# Mutating an antibody Fv against a Streptomyces flavin reductase family protein

Target sequence: MNTTDTTGTTAESTTAPRRSGAAALLRRTLRGHASGVTVITVPGPAGFTASSFTSVSLEPALVSFCLDAEISAAPAVLRAEHFAVHLLGAHHTDLARTFARWSPDRFAAPGWTAHRLGPPLFPSAAGWLVAGITLRQRIGDHWLIVGELADAAPPAASSPDHHDAPATTPLIHHNGSFASAAPLPQE

Starting Fv: VH: EVQLVQSGAEVKKPGESLNISCKASGYKFAIFAIAWVRQLPGKGLEWMGIIFINQSDIRYSPSFQGQVTISADKSISTAYLQWRSLKASDSAVYYCARAVPDNLSFDLWGRGTLVTVSS VL: QSVLTQPPSVSGAPGQRVTISCAGSSSNNSDLYLIYWYQQLPGTAPKLLIYGNKKRASGVPDRFSGSKSGTSASLAITGLQAEDEADYYCQSLDFSLGFSSVFGTGTKVTVL

Folding the sequences together gives this model.
């Protein structure tokens, strides 16, 4: 979904896109849609950067993400019972880039420990959650993974009562690159 | 050097026990899995099972469940394949292979252990 | 699903292209998911060639390529060389009942 920034060389103006044309149309249509950037980890250790993470339900507390069926981490995710989601701020671009492509040394450096339920945790993230997988469903070229919340550490709030740490603005994916968010100007 | 060193060839009689080993060096043993693969004389490869070492998770092929025991000792970076009672049909070459933790490819193999079981 | 069928043998002259098929069981209509390929030279341990359908392992020449479509996968060897004479095995992973793996029946490649 956000793994390939290939050249958009052909604009099609057809009334009904065919299957291959539909993928190009979808990419063009979604390019300006902003999404939050997360790093998802599972026991292995394994992990990947995802912009498809979202909540699903409050009761039960469910979250989801989509997993490209052919990324290197897919076997580890499909075998896992639990995953961790790391919520990233604008200053975490190095962590996001590390998990955007596979390499054999992504877990070699210190800075993570396994959660008691298994997934690696990076405590430097803005916040994190751990969930137990309740659904693995192949949908097109991705897997839909749903999990029920088991543990979490919320991000520090960006409010006047947070005197110890600066507010963390979210890391987002927008127009094929990393960006951040700011509050809209007040009148 | 990154390698898996397997124990030497074995000649056994039916009914005897056997423990063969696979010692890893040059990499962090517990991060990878170790799989065992049988090759009967003149035949193809058969997956027997795998141990995911950090998770202490062991999975067996249905054909080998209850026939062998897979284990590991992290303190000496060694995985084991064990029989309580050998059969003549267990005569084969046995390979260990490590599995990469994320993609589960068997990217490093031992040279094999020849096991001969005959009366 | 529990059986991956390969042709027993294929052959080609040096410089030619050969392909090796890997087909899942027809009894369950299951698509293949992730296919791995291994080369076993005579008298040696297997060696990883391809993982995740089409990704080459480190040091594997680009004349080896993998592909997958539906219930079938394929390994192609272009520019066939004498040293490619070996046995080749596909492998799949299965997550439906936890974790398991199966190797294909094997294909001997003969260089004429």

The site on this flavin reductase family protein included a helical stretch around P75 and R79, loop residues such as S72, W102 and R106, and a neighbouring surface around P45 and W112.

All structures and effects here were computed, not measured, by comparing predicted interfaces. Each round was judged against the best design up to then, the parent sequence. Antibody residues carry HC (heavy chain) or LC (light chain), and unlabelled residues belong to the target. Numbering is sequential along each chain.

## Round 1: LC Y to K at position 33, Y to R at 51, L to Y at 93, F to T at 99

This variant was expected to be a much weaker binder and was dropped. In CDR-L1, LC Y33 had packed against A69, L78 and W143, with hydrogen bonds to the A69 backbone and W143; lysine held none of these. In CDR-L3, LC Y93 lost P75 and LC T99 only grazed R79, while framework LC R51 added little. The pose shifted and CDR-H2 contacts disappeared too, so no single loss could be blamed.

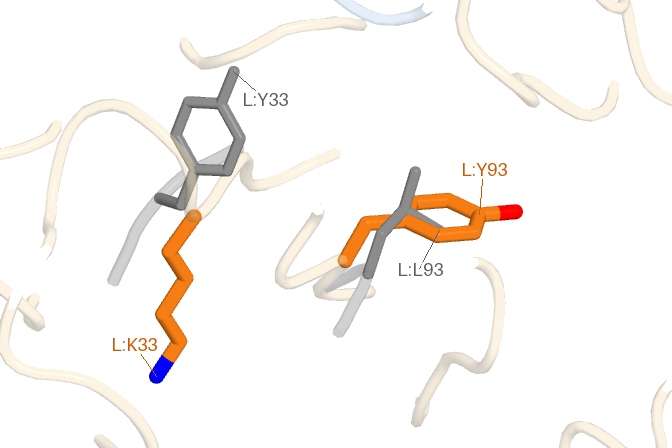
LC Y to K at 33 and L to Y at 93, with old side chains gray, new ones orange, and no target residue (otherwise blue) near enough to draw. In every panel, a dashed line is a polar contact in that particular model; only those that persist from model to model count as bonds in the text.

## Round 2: HC N to Y at position 54, D to E at 102

The pair was predicted to improve binding and became the parent sequence. In CDR-H2, HC N54 had made no lasting contact, whereas tyrosine lay against W112 and A114. In CDR-H3, HC E102 kept aspartate's R106 salt bridge, A76 backbone bond and packing on A46 and W102. The longer side chain also reached A73 and hydrogen-bonded to S72 instead of W102. Either mutation could have supplied the gain.

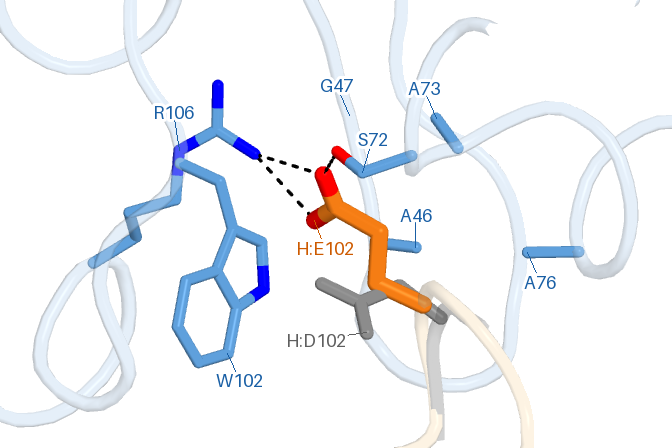
HC D to E at 102, with S72, A73, W102 and R106.

## Round 3: HC Q to N at position 55, L to D at 104

Both were predicted to be tolerated, leaving the parent sequence in place. HC 55 remained marginal. In CDR-H3, HC D104 exchanged leucine's P75 packing for a salt bridge to R79, but HC D57 lost its own bridge to that arginine, suggesting an even trade.

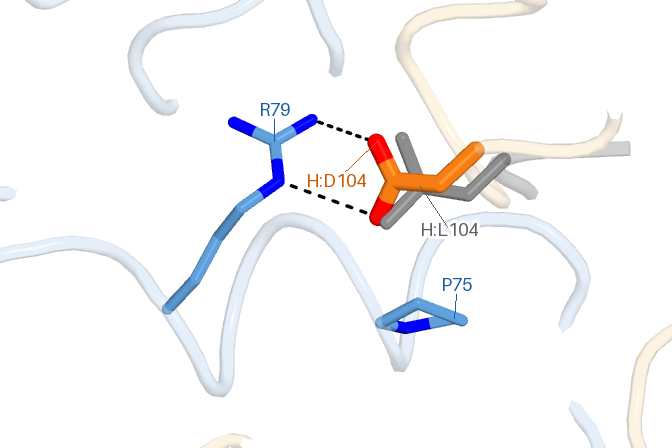
HC L to D at 104, with P75 and R79.

## Round 4: HC Y to E at position 54, Q to E at 55, E to D at 102; LC L to Q at 34

This set was predicted to impair binding severely. HC E54 touched W112 but not A114, and HC D102 gave up S72 and A73. New polar contacts, from HC E55 to R79 and from LC Q34 to the A69 and I71 backbone, apparently could not compensate.

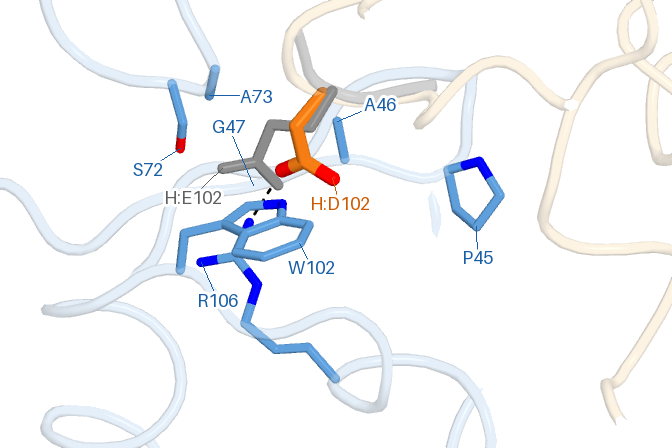
HC E to D at 102, with S72, A73, W102 and R106.

## Round 5: HC F to D at position 52, E to N at 102; LC N to K at 53, F to W at 95

A far weaker binder was expected. HC D52 lost the ring that had rested on R79, and the short, neutral HC N102 lost R106, A46 and W102. In CDR-L3, LC W95 kept R79 but left P75 and L78. LC K53, in CDR-L2, turned a hydrogen bond with E70 into a salt bridge but sat near the like-charged R138.

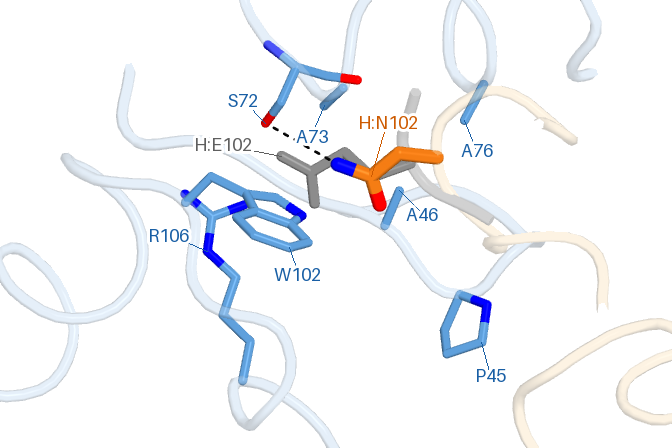
HC E to N at 102, with A46, S72, W102 and R106.

## Round 6: HC N to D at position 103, L to D at 104

Predicted binding hardly changed, and neither mutation was kept. HC D103 stayed against S72 and added a backbone hydrogen bond. HC D104 again bridged to R79 while its P75 packing and the HC D57 bridge vanished, repeating the earlier trade.

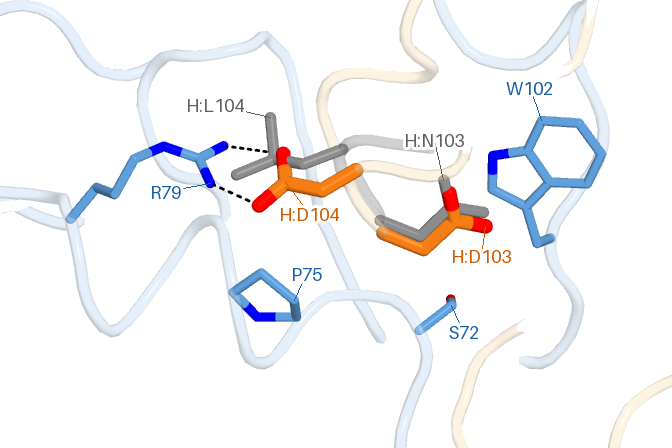
HC N to D at 103 and L to D at 104, with S72, P75 and R79.

## Round 7: HC F to W at position 52, R to K at 59, E to M at 102, N to R at 103

These mutations were predicted to be damaging. HC M102 preserved glutamate's packing but none of its hydrogen bonds or its salt bridge, suggesting that shape alone was insufficient. HC W52 added G44, HC R103 added W102, and HC K59 no longer put a positive charge beside R79, all without rescuing the design.

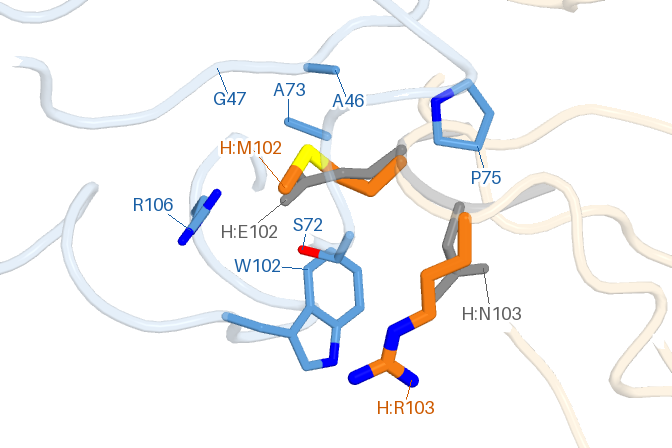
HC E to M at 102 and N to R at 103, with S72, W102 and R106.

## Round 8: HC I to L at position 31, N to D at 103, L to T at 104; LC Y to T at 33

The variant was expected to bind about as well as the parent sequence, which stayed. In CDR-H1, HC L31 added W112 to its P45, F107 and A108 contacts. HC T104 swapped P75 for a hydrogen bond to R79, and HC D103 loosened from S72. LC T33 lost every tyrosine contact, so that ring was either dispensable or compensated for.

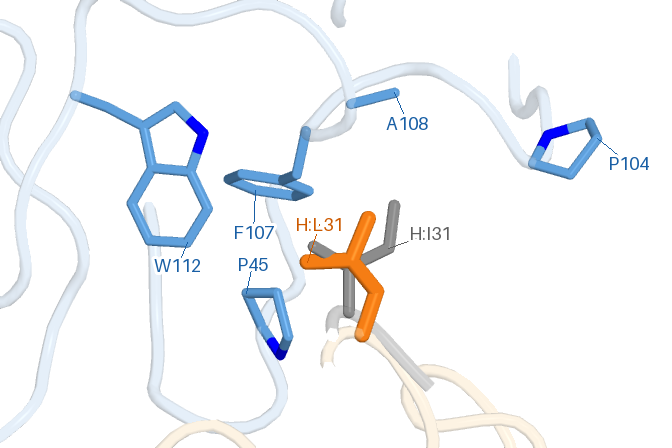
HC I to L at 31, with P45, F107, A108 and W112.

## Round 9: HC I to V at position 31, F to M at 32, F to S at 52, N to S at 103

Together these were predicted to impair binding. HC S52 left R79, HC M32 largely withdrew from P104, and HC V31 traded A108 for W112. HC S103 replaced packing on S72 with a backbone bond. Reduced packing was a plausible cause.

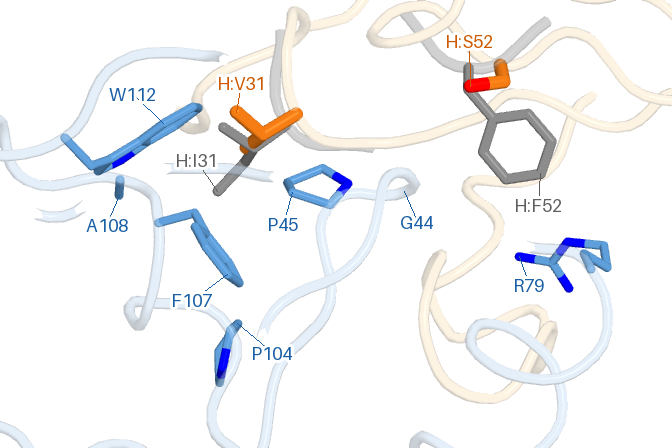
HC I to V at 31 and F to S at 52, with P45, R79, A108 and W112.

## Round 10: LC N to D at position 53, F to W at 95

The pair was predicted to be highly damaging. No reliable pose emerged, so new contacts could not be read. Aspartate might have repelled E70, asparagine's former partner, and tryptophan might have fitted poorly against P75, L78 and R79.

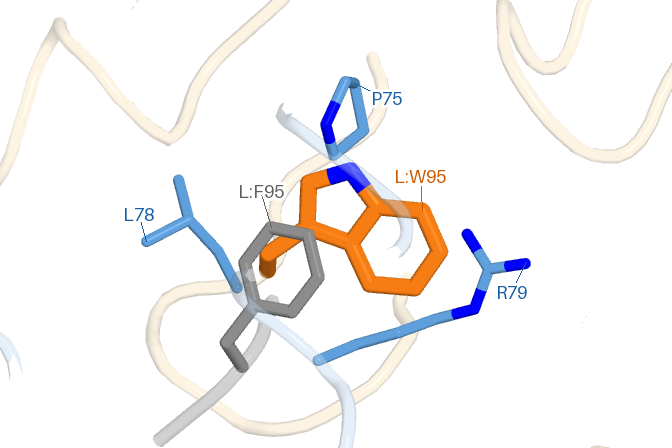
LC F to W at 95, with P75, L78 and R79.

## Round 11: HC Y to R at position 54, D to G at 57, P to I at 101; LC F to P at 95

This design was expected to be a much weaker binder. Its placement was too uncertain to explain why. The replaced residues had supplied rings against W112 and the P75 helix, a salt bridge to R79, and proline packing on G44.

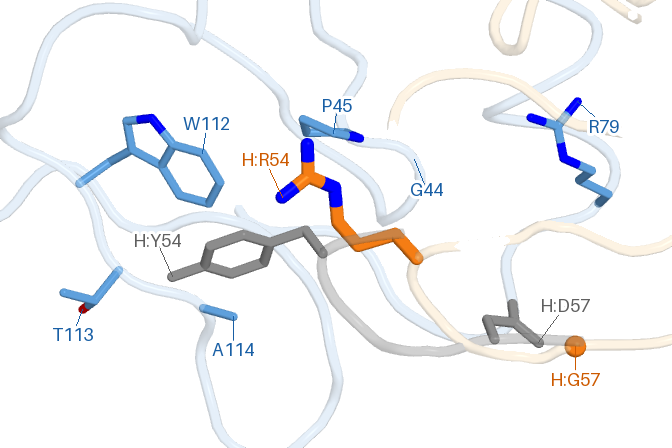
HC Y to R at 54 and D to G at 57, with R79, W112 and A114.

## Round 12: HC E to P at position 102; LC F to N at 95

A weaker binder was predicted. HC P102 retained most packing and the A76 backbone bond, but had no polar side chain for S72 or R106. LC N95 lost hold of the helix. Both losses could have mattered.

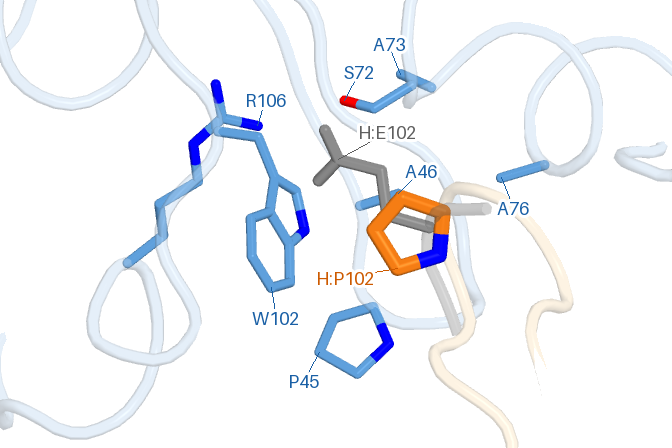
HC E to P at 102, with S72, A76, W102 and R106.

## Round 13: HC P to I at position 101, N to F at 103

These CDR-H3 mutations were predicted to impair binding. HC I101 still touched G44, and HC F103 added W102 packing and a backbone bond to S72. Between them, however, HC E102 lost its bonds to S72 and A76 while gaining one to W102, so the bulkier neighbours may have displaced it.

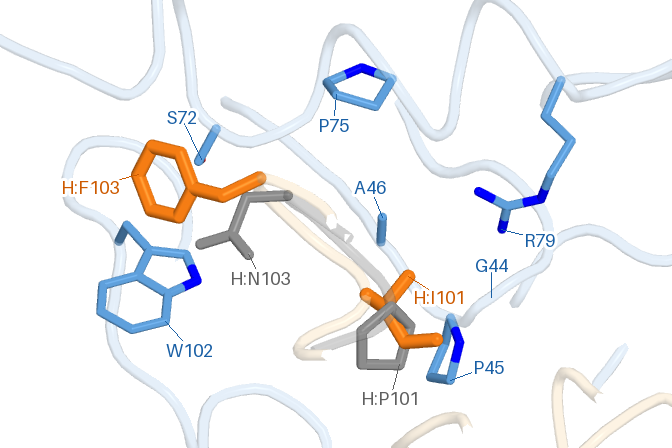
HC P to I at 101 and N to F at 103, with G44, S72 and W102.

## Round 14: HC E to Q at position 102; LC K to Y at 54, K to D at 55, F to H at 95

The set was predicted to be tolerated but was not adopted. HC Q102 kept glutamate's packing and hydrogen-bonded to S72, R106 and the G47 backbone, suggesting that reach and polarity mattered more than charge. LC H95 moved from the helix to W143. In CDR-L2, LC D55 lost the E70 backbone bond, while LC Y54 found T15 and A16.

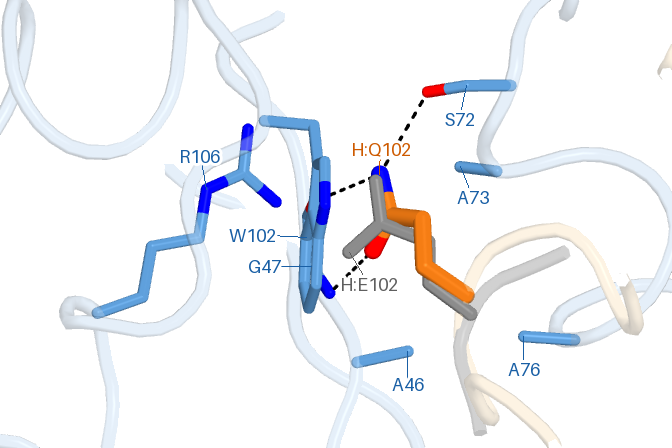
HC E to Q at 102, with G47, S72, W102 and R106.

## Round 15: HC N to D at position 103, F to I at 106; LC L to F at 34, L to G at 97

This combination was predicted to be advantageous and was kept. In CDR-L1, LC L34 had touched only P75, whereas phenylalanine covered A74, P75 and L78, as neighbouring LC Y33 released A69 and L78. HC D103 stayed on S72, and HC Q55 gained a bond to the G118 backbone. HC 106 and LC 97 made no steady contact before or after. Broader hydrophobic coverage of the helix was the likeliest explanation, though it was never isolated.

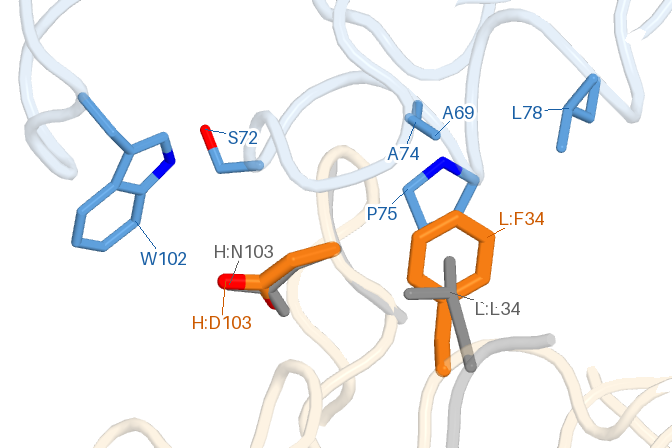
LC L to F at 34 and HC N to D at 103, with S72, A74, P75 and L78.

## The resulting design

The best design combined the mutations of rounds 2 and 15. It had a confidently modelled interface and was expected to be a stronger binder than the starting Fv.

Final Fv: VH: EVQLVQSGAEVKKPGESLNISCKASGYKFAIFAIAWVRQLPGKGLEWMGIIFIYQSDIRYSPSFQGQVTISADKSISTAYLQWRSLKASDSAVYYCARAVPEDLSIDLWGRGTLVTVSS VL: QSVLTQPPSVSGAPGQRVTISCAGSSSNNSDLYFIYWYQQLPGTAPKLLIYGNKKRASGVPDRFSGSKSGTSASLAITGLQAEDEADYYCQSLDFSGGFSSVFGTGTKVTVL

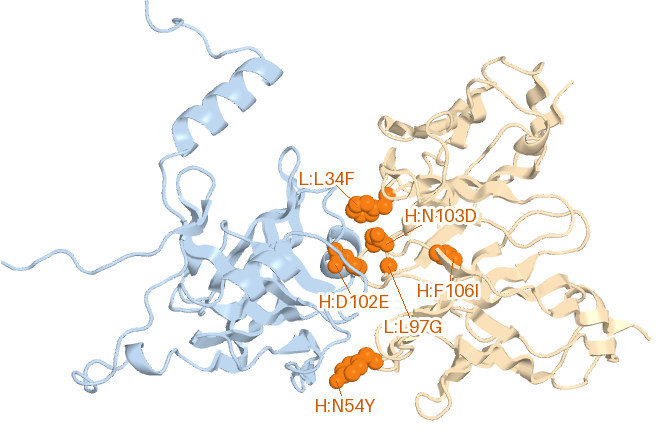
The final complex, with the target pale blue, the antibody pale orange and mutated side chains as orange spheres.

## What this target wants from a binder

Mutations always came in groups, so these preferences are inferences. The predictions favored a long polar side chain at HC 102, glutamate or possibly glutamine, packing against A46 and W102 while bonding to S72 and R106. They also favored aromatic rings at HC 54 against W112 and A114, at HC 52 against R79, and at LC 34 and LC 95 against the P75 helix. An aliphatic residue suited HC 31, near P45 and F107, and aspartate or asparagine suited HC 103.

The predictions disfavored short or nonpolar residues at HC 102, bulk at HC 103, charge at HC 54, replacing HC F52 or HC P101, and tryptophan, proline or asparagine at LC 95. Adding salt bridges to R79 brought no predicted gain.